User: The target is A-type ATP synthase subunit F from the Asgard group.

Target sequence: MKITAVADEDTVLGLKLAGVNETYIVNTPLEAESKIRELSTRSDVGLIIITEQLGSKIRKLIQDIIRKGVPIILEIPDKTGALKEAEDPIRELVKKAVGVDIKIGKHR

Starting minibinder: SSSTMEIILIFIKILVEAMETNDKEAIRKLLKEAKELLKKVKNPEEKKAIKIFVKLLEKLLKL

Backbone model:
């Protein structure tokens, strides 16, 4: 199962840094709609990440995909600047769940 | 503020790593911890981000 993303350039940069390998930079709702339709037909795609701004402009398509249940759509907030790594409760949650700092699983 | 977005990106990083191991038990543990964290957090933006992550994890466990 693959995680994919459709967003503006700055958001895609942040998602690539988070480890999302299949990303698509789009700048218009028409580009977003075309890419989301393509990704939604792929059986290997389990999750599509999209910004709330783009998703709001193609809401009918997003709702149709949500109704089908696969792929899962995750809408995230837009950000205008470069993203910075944050810490706090989320890193502690990962440490607690898997017993290691941010790198899940075995020793790295 | 923008803390919701930052929290969501940290969640996505954790999720990508968990899915690489193909380990649903890791996802179940994350869901349990996220629900416990949701009870403790008071900041509305952090709560919103954690609720989004909880809903995402629940959907992933159904796959």
């Amino acid at each position: 199962m693959k995680i994919t993303a459709v967003a503006d350039e700055d958001t895609v940069l942040g998602l690539k840094l988070a480890g999302v390998n299949e990303t698509y930079i789009v700048n218009t709702p028409l580009e977003a709609e075309s890419k989301i339709r393509e990704l939604s037909t792929r059986s290997d795609v389990g999750l599509i990440i999209i910004t709330e701004q783009l998703g709001s402009k193609i809401r009918k398509l997003i709702q149709d995909i949500i109704r089908k249940g696969v792929p899962i759509i995750l809408e995230i907030p837009d950000k205008t600047g470069a993203l910075k790594e944050a810490e706090d409760p989320i890193r502690e949650l990962v440490k607690k769940a898997v017993g290691v700092d941010i790198k899940i699983g075995k020793h790295r | 503020s923008s803390s919701t977005m930052e929290i969501i990106l940290i969640f996505i990083k954790i999720l990508v790593e968990a899915m690489e191991t193909n380990d649903k038990e890791a996802i179940r543990k994350l869901l349990k911890e996220a629900k416990e964290l949701l009870k403790k957090v008071k900041n509305p933006e952090e709560k919103k981000a954690i609720k989004i992550f909880v809903k995402l994890l629940e959907k992933l466990l159904k796959l």

Model: Every structure and binding effect discussed here is predicted by computation, not measured.

User: The first step mutates the binder with L56A, in helix 3, where the leucine rests against target L47. What is the predicted net effect on binding?

Model: Essentially none, so the starting design remains the template, the best design so far. Alanine removes most of a hydrophobic side chain, but the variant cannot be placed reliably on the target, so the tie says little about that contact.

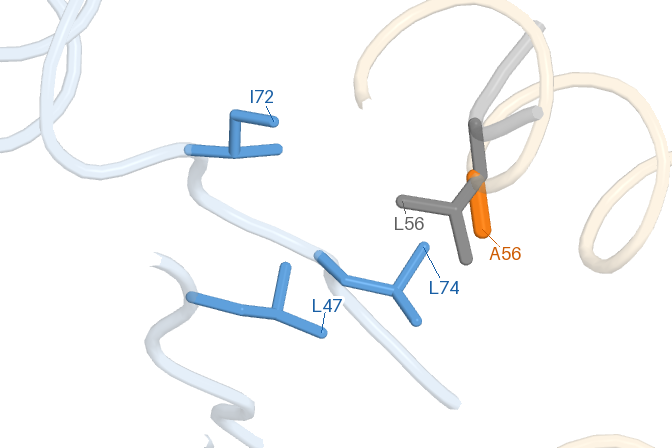
L56A near target L47, I72 and L74, with the old side chain in gray, the new one in orange and target residues in blue. Here and below, any dashes link polar atoms that lie close in one sampled model; the discussion ignores those that don't recur across predictions.

User: In binder helix 1, K13 touches target A18, and V16 touches target I3 and G19. Would K13F/V16H be predicted to bind more strongly or more weakly?

Model: More weakly. The docking is uncertain, so the new contacts are unknown. Rings may be too bulky against such small target residues, but neither mutation can be blamed alone.

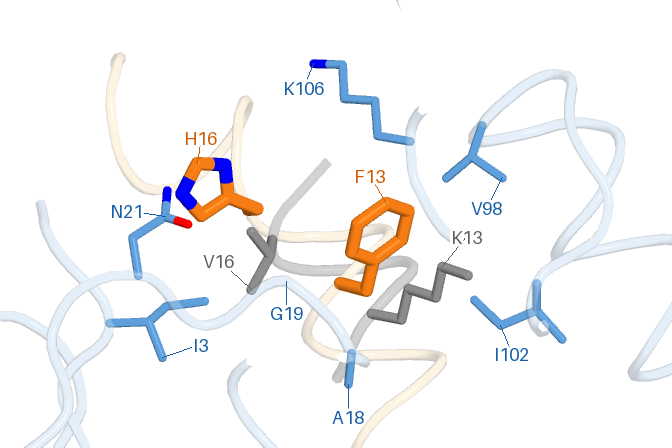
K13F/V16H with target I3, A18, G19 and N21.

User: Binder I10, in helix 1, only grazes target A86 and I90. Is I10V predicted to be better, worse or a tie?

Model: A tie, and the template stays. Valine just brushes target V94. Losing a methyl group probably matters little at so marginal a position.

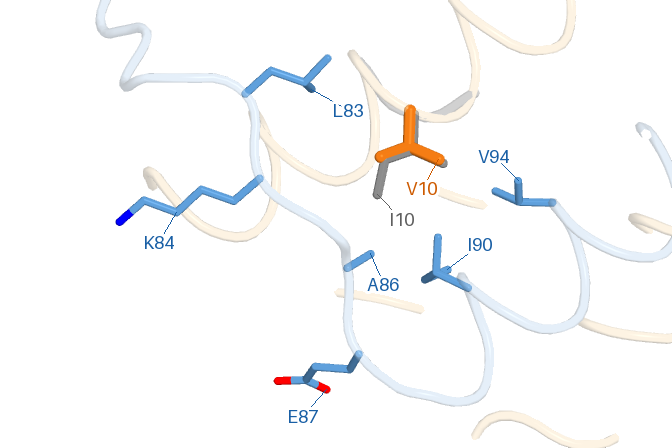
I10V with target A86, I90 and V94.

User: Binder L60, in helix 3, lies against target M1 and I72. What net effect is expected from L60E?

Model: A net loss in predicted binding. No dependable pose emerges, but a carboxylate would plausibly be a poor partner for those nonpolar side chains.

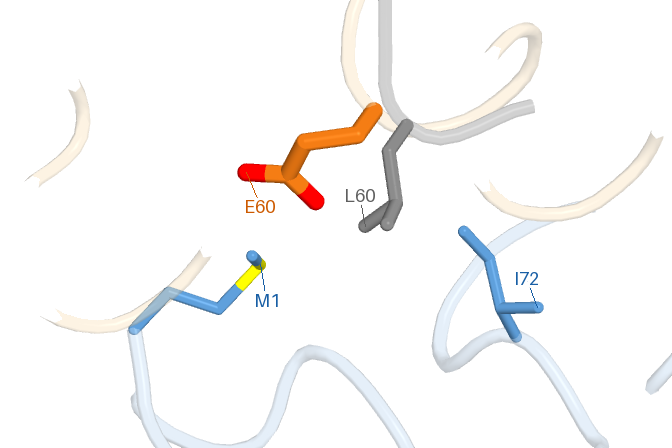
L60E, laid onto the earlier design's pose, with target M1 and I72.

User: Next is L9I/A18G/L30I. In binder helix 1, L9 contacts target L15 and L83, while A18 has no stable partner. L30, in helix 2, skims target L93 and A97. Stronger or weaker?

Model: Weaker in the prediction, with the placement in doubt. Glycine tends to destabilize helices, and isoleucine branches closer to the backbone than leucine, so either folding or fit could suffer. The mutations' effects cannot be separated.

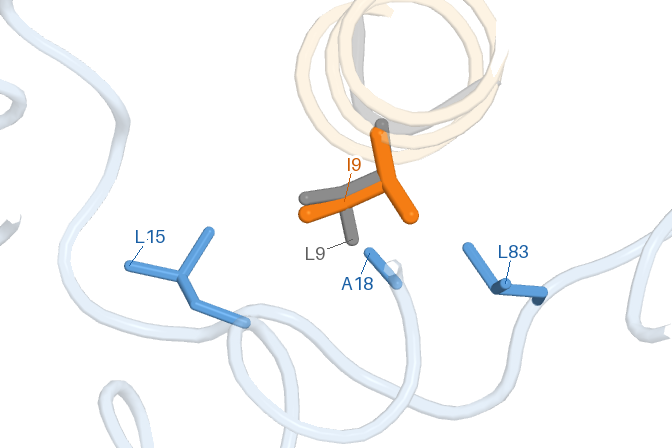
L9I with target L15, A18 and L83.

User: Binder T4, in helix 1, lightly touches target P77, and K48, in helix 3, holds no lasting contact. How would you tag T4A/K48R?

Model: Better, as predicted, and it becomes the template. Binder R48 forms a salt bridge with target E52, while A4 has no steady partner. Arginine's longer reach may explain the gain, though alanine also favors a helix and could contribute.

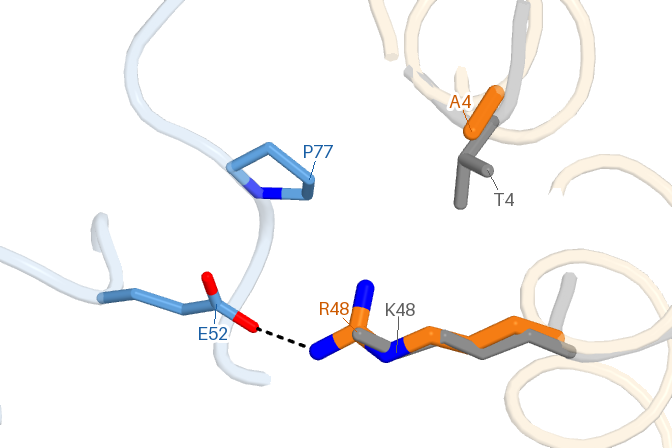
T4A/K48R with target E52 and P77.

User: Binder M5, in helix 1, sits against target I76 and P77. What does M5F do to predicted binding?

Model: It gives a net gain and is carried forward. The phenylalanine contacts target T11, I76, D78 and K79, and binder A4 and I52 now settle against target P77. A broad, rigid ring probably fills the space beside this target loop better than flexible methionine.

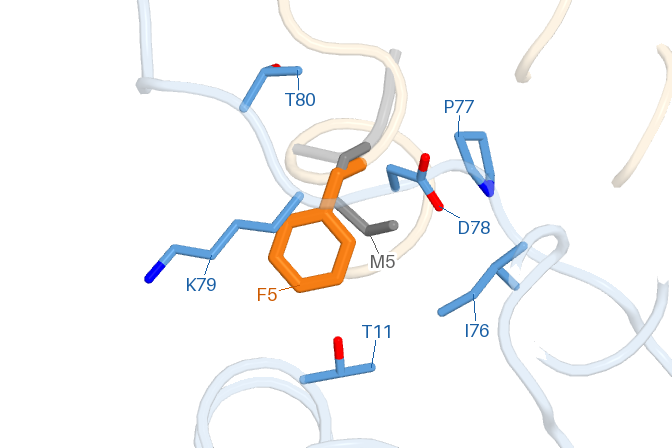
M5F with target T11, I76, P77, D78 and K79.

User: Binder I52, in helix 3, now touches target P77. Would you expect I52K to be stronger or weaker?

Model: Stronger by prediction, making it the new template. Binder K52 forms a salt bridge with target E52, and the pose shifts. Binder A49 meets target P77, binder F53 meets target L74, and binder L56 meets target I72. Meanwhile, binder L60 leaves target M1, and binder L63 loses its packing with target I72. Both the charge pairing and the reseating of helix 3 may help.

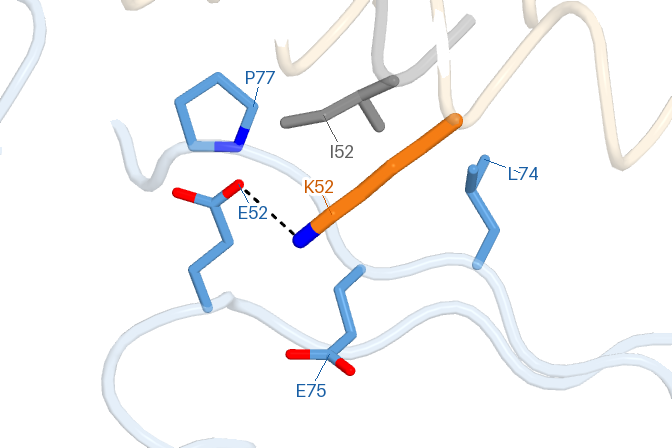
I52K with target E52, L74, E75 and P77.

User: Binder M19, in helix 1, covers target M1 and I3, and binder K59, in helix 3, leans on target I72. Which tag fits M19R/K59N?

Model: Worse, by a large predicted margin. Binder R19 keeps target M1 but loses I3, and binder N59 hardly reaches target I72. Both mutations thin the nonpolar packing, which likely explains the drop, though their shares are unknown.

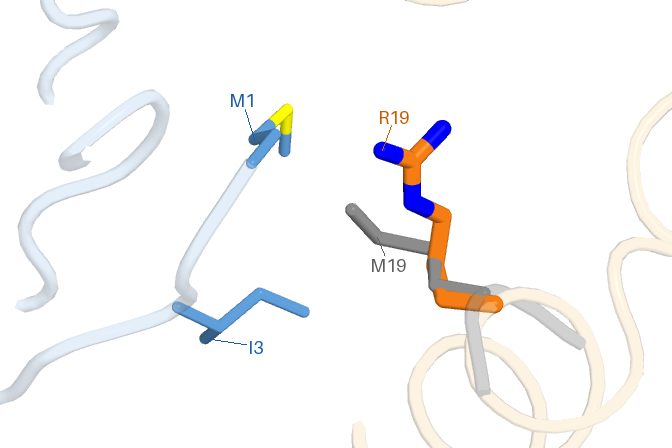
M19R with target M1 and I3, the old binder laid onto the new pose.

User: In the template, binder L9 nestles against target G14 and L15. What is the computed net effect of L9R?

Model: A net loss. Arginine retains target G14 but lets go of L15, and a new contact between binder F5 and target P77 does not compensate. This part of the target helix seems to prefer a hydrophobic partner to a long, charged one.

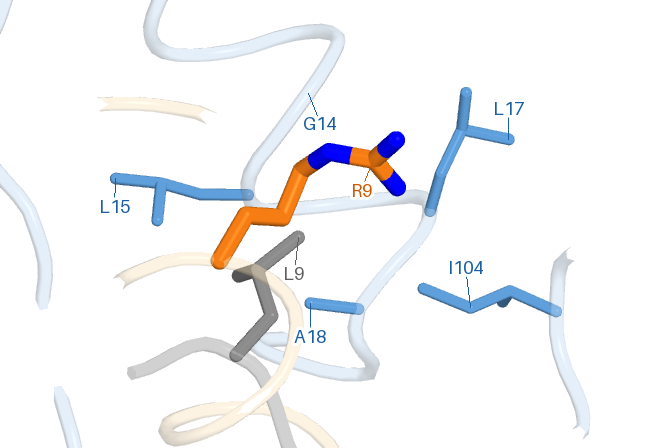
L9R with target G14, L15, L17 and A18.

User: This step is F11M/L37K/L60I. Binder F11, in helix 1, and L37, in helix 2, have no consistent target contact in the template, while L60 touches target I72. Stronger or weaker?

Model: Predicted stronger, and all three mutations enter the template. The pose shifts, and binder I60 rests on target M1, while binder M11 and K37 still lack steady partners. Isoleucine keeps position 60 nonpolar, unlike the earlier glutamate, but the other mutations could act through the binder's fold, so none gets sole credit.

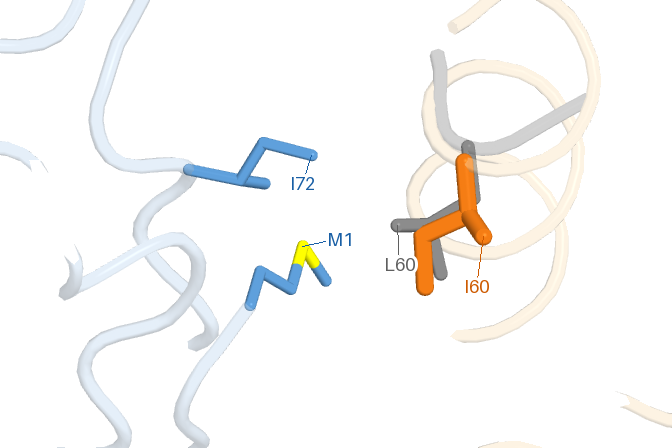
L60I with target M1 and I72.

User: Binder V16 now sits over target G19, and binder E45, in helix 3, grazes target P77. Better, worse or tie for V16Y/E45N?

Model: The prediction is worse. Binder Y16 contacts target I3, G19 and V20 and hydrogen-bonds to target N21, while binder N45 has no lasting contact. The added contacts do not explain the loss, and either mutation could be responsible.

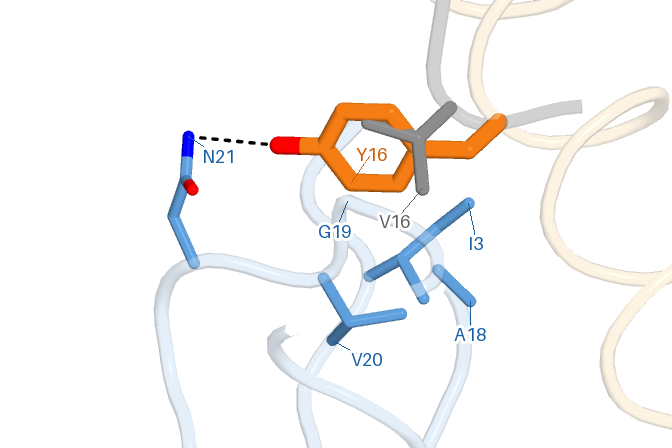
V16Y with target I3, G19, V20 and N21.

User: Binder S1, at the N-terminus, brushes target P77, D78, K79 and G81. Binder F53, in helix 3, presses on target L74. What is the net effect of S1D/F53Y?

Model: A large predicted loss. Neither new residue holds a steady contact. Binder A4 and A49 come away from target P77, and binder L56 from target L74, although binder K52 gains a hydrogen bond to the backbone of target E75 and binder L63 regains target I72. Tyrosine's hydroxyl may be unwelcome in this nonpolar spot, or aspartate may be repelled by target D78.

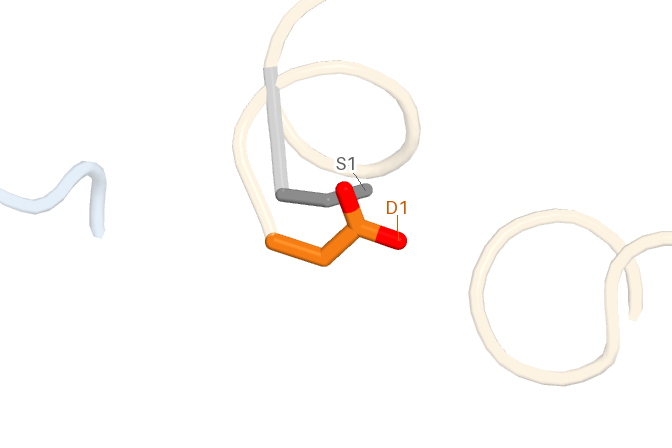
S1D, the old binder laid onto the new pose, with no target residue close enough to draw.

User: Binder A49, in helix 3, contacts target P77, and the C-terminal L63 just reaches target M1 and I72. Would A49P/L63D be stronger or weaker?

Model: Much weaker, as modelled. Binder P49 still touches target P77, but binder A4 no longer does, and D63 finds no stable partner. Binder K59 gains a hydrogen bond to the backbone of target G69. Proline may distort helix 3, and aspartate brings charge toward a nonpolar patch, so either could be costly.

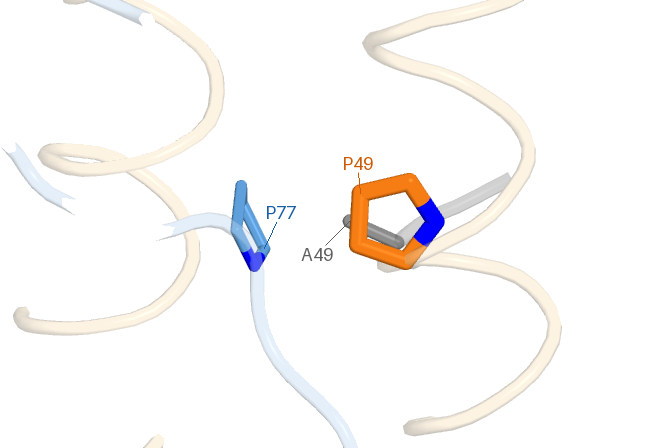
A49P with target P77.

User: Binder I8, in helix 1, lies against target I76. What tag does I8M get?

Model: Worse in predicted binding. Methionine spreads across target L74, I76 and P77, and binder K52 hydrogen-bonds to the backbone of target E75, but binder F53 loses target L74. The longer side chain may be displacing its neighbor from a useful contact.

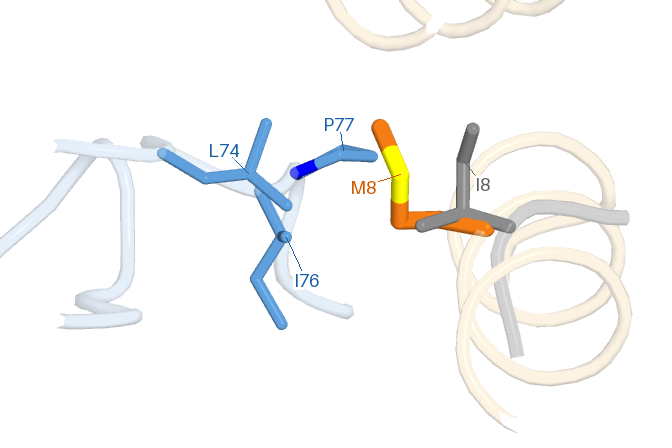
I8M with target L74, I76 and P77, the old binder laid onto the new pose.

User: Consider S1M/V16T/R48Q. Binder S1 skims the target loop around D78, binder V16 touches target G19, and binder R48 pairs with target E52. What is the net effect?

Model: A large loss is predicted. Binder Q48 gives up the salt bridge, and binder A49 leaves target P77. Binder T16 contacts target I3 and G19 and hydrogen-bonds to the backbone of target A18, while binder M1 only grazes target K79, A82 and L83. The missing charge pair is a plausible cause, consistent with the earlier gain from T4A/K48R, but it is not isolated.

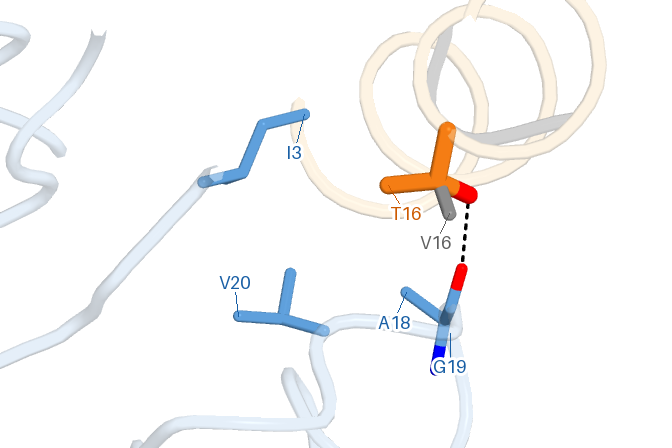
V16T with target I3, A18, G19 and V20.

User: Binder M19 still covers target M1 and I3. Is M19V expected to be stronger or weaker?

Model: Neither; predicted binding is comparable, and the template keeps methionine. Valine retains both target partners, whereas arginine lost I3. Nonpolar character seems to matter more here than length.

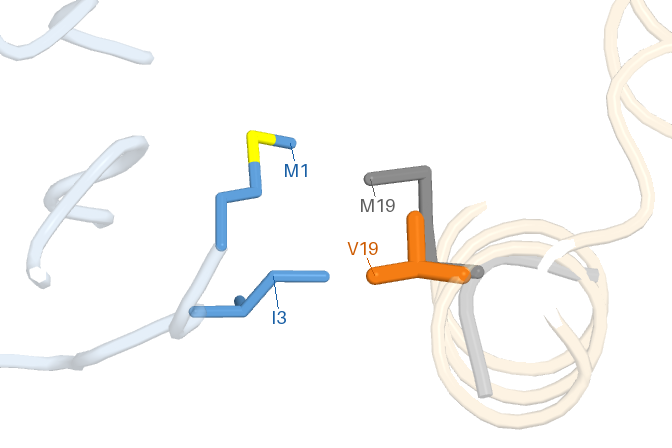
M19V with target M1 and I3.

User: Binder E36, in helix 2, has no steady contact with the target. Better, worse or tie for E36S?

Model: A predicted tie, so the template is unchanged. Serine makes no lasting contact either, which suggests the position has little bearing on the interface.

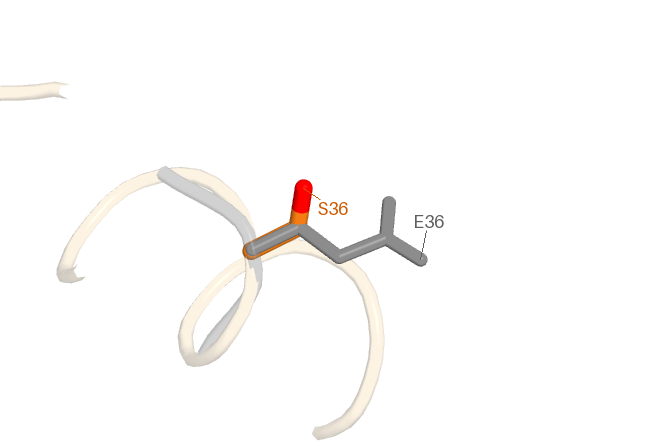
E36S, with no target residue close enough to draw.

User: Which design comes out best overall?

Model: The one carrying T4A/M5F/F11M/L37K/K48R/I52K/L60I. It is predicted to bind far better than the start, and its modelled interface is confident.

Final sequence: SSSAFEIILIMIKILVEAMETNDKEAIRKLLKEAKEKLKKVKNPEEKRAIKKFVKLLEKILKL

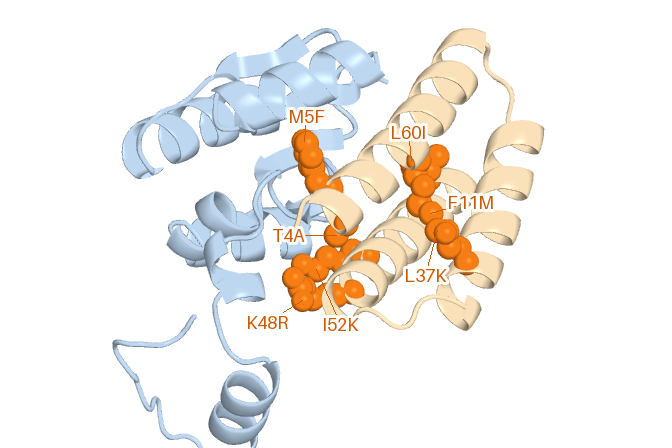
The final complex, with the target in pale blue, the binder in pale orange and side chains that differ from the start as orange spheres.

User: What does this target want from a binder?

Model: The predictions favor a largely hydrophobic face built from helices 1 and 3. On binder helix 1, they favor phenylalanine at 5 beside target T11, D78 and K79, isoleucine at 8 against target I76, and leucine at 9 against target G14 and L15. Binder I12, never varied, covers target L15 and I49. Valine at binder position 16 sits over target G19, and methionine or valine at 19 suits target M1 and I3.

On binder helix 3, they favor positive side chains, R48 and K52, facing target E52. Nonpolar packing supplies the rest: binder A49, along with A4 from helix 1, on target P77, binder F53 on target L74, binder L56 across target L47, I72 and L74, and binder I60 on target M1.

The predictions disfavor charge at binder positions 9 and 60, and methionine at 8. With less certainty, since these came in combination, they also argue against helix-breaking residues, polar replacements at 16, 19 or 53, and removing the charge at 48. Extra contacts or hydrogen bonds are no guarantee of better predicted binding, especially when existing packing or a salt bridge is lost.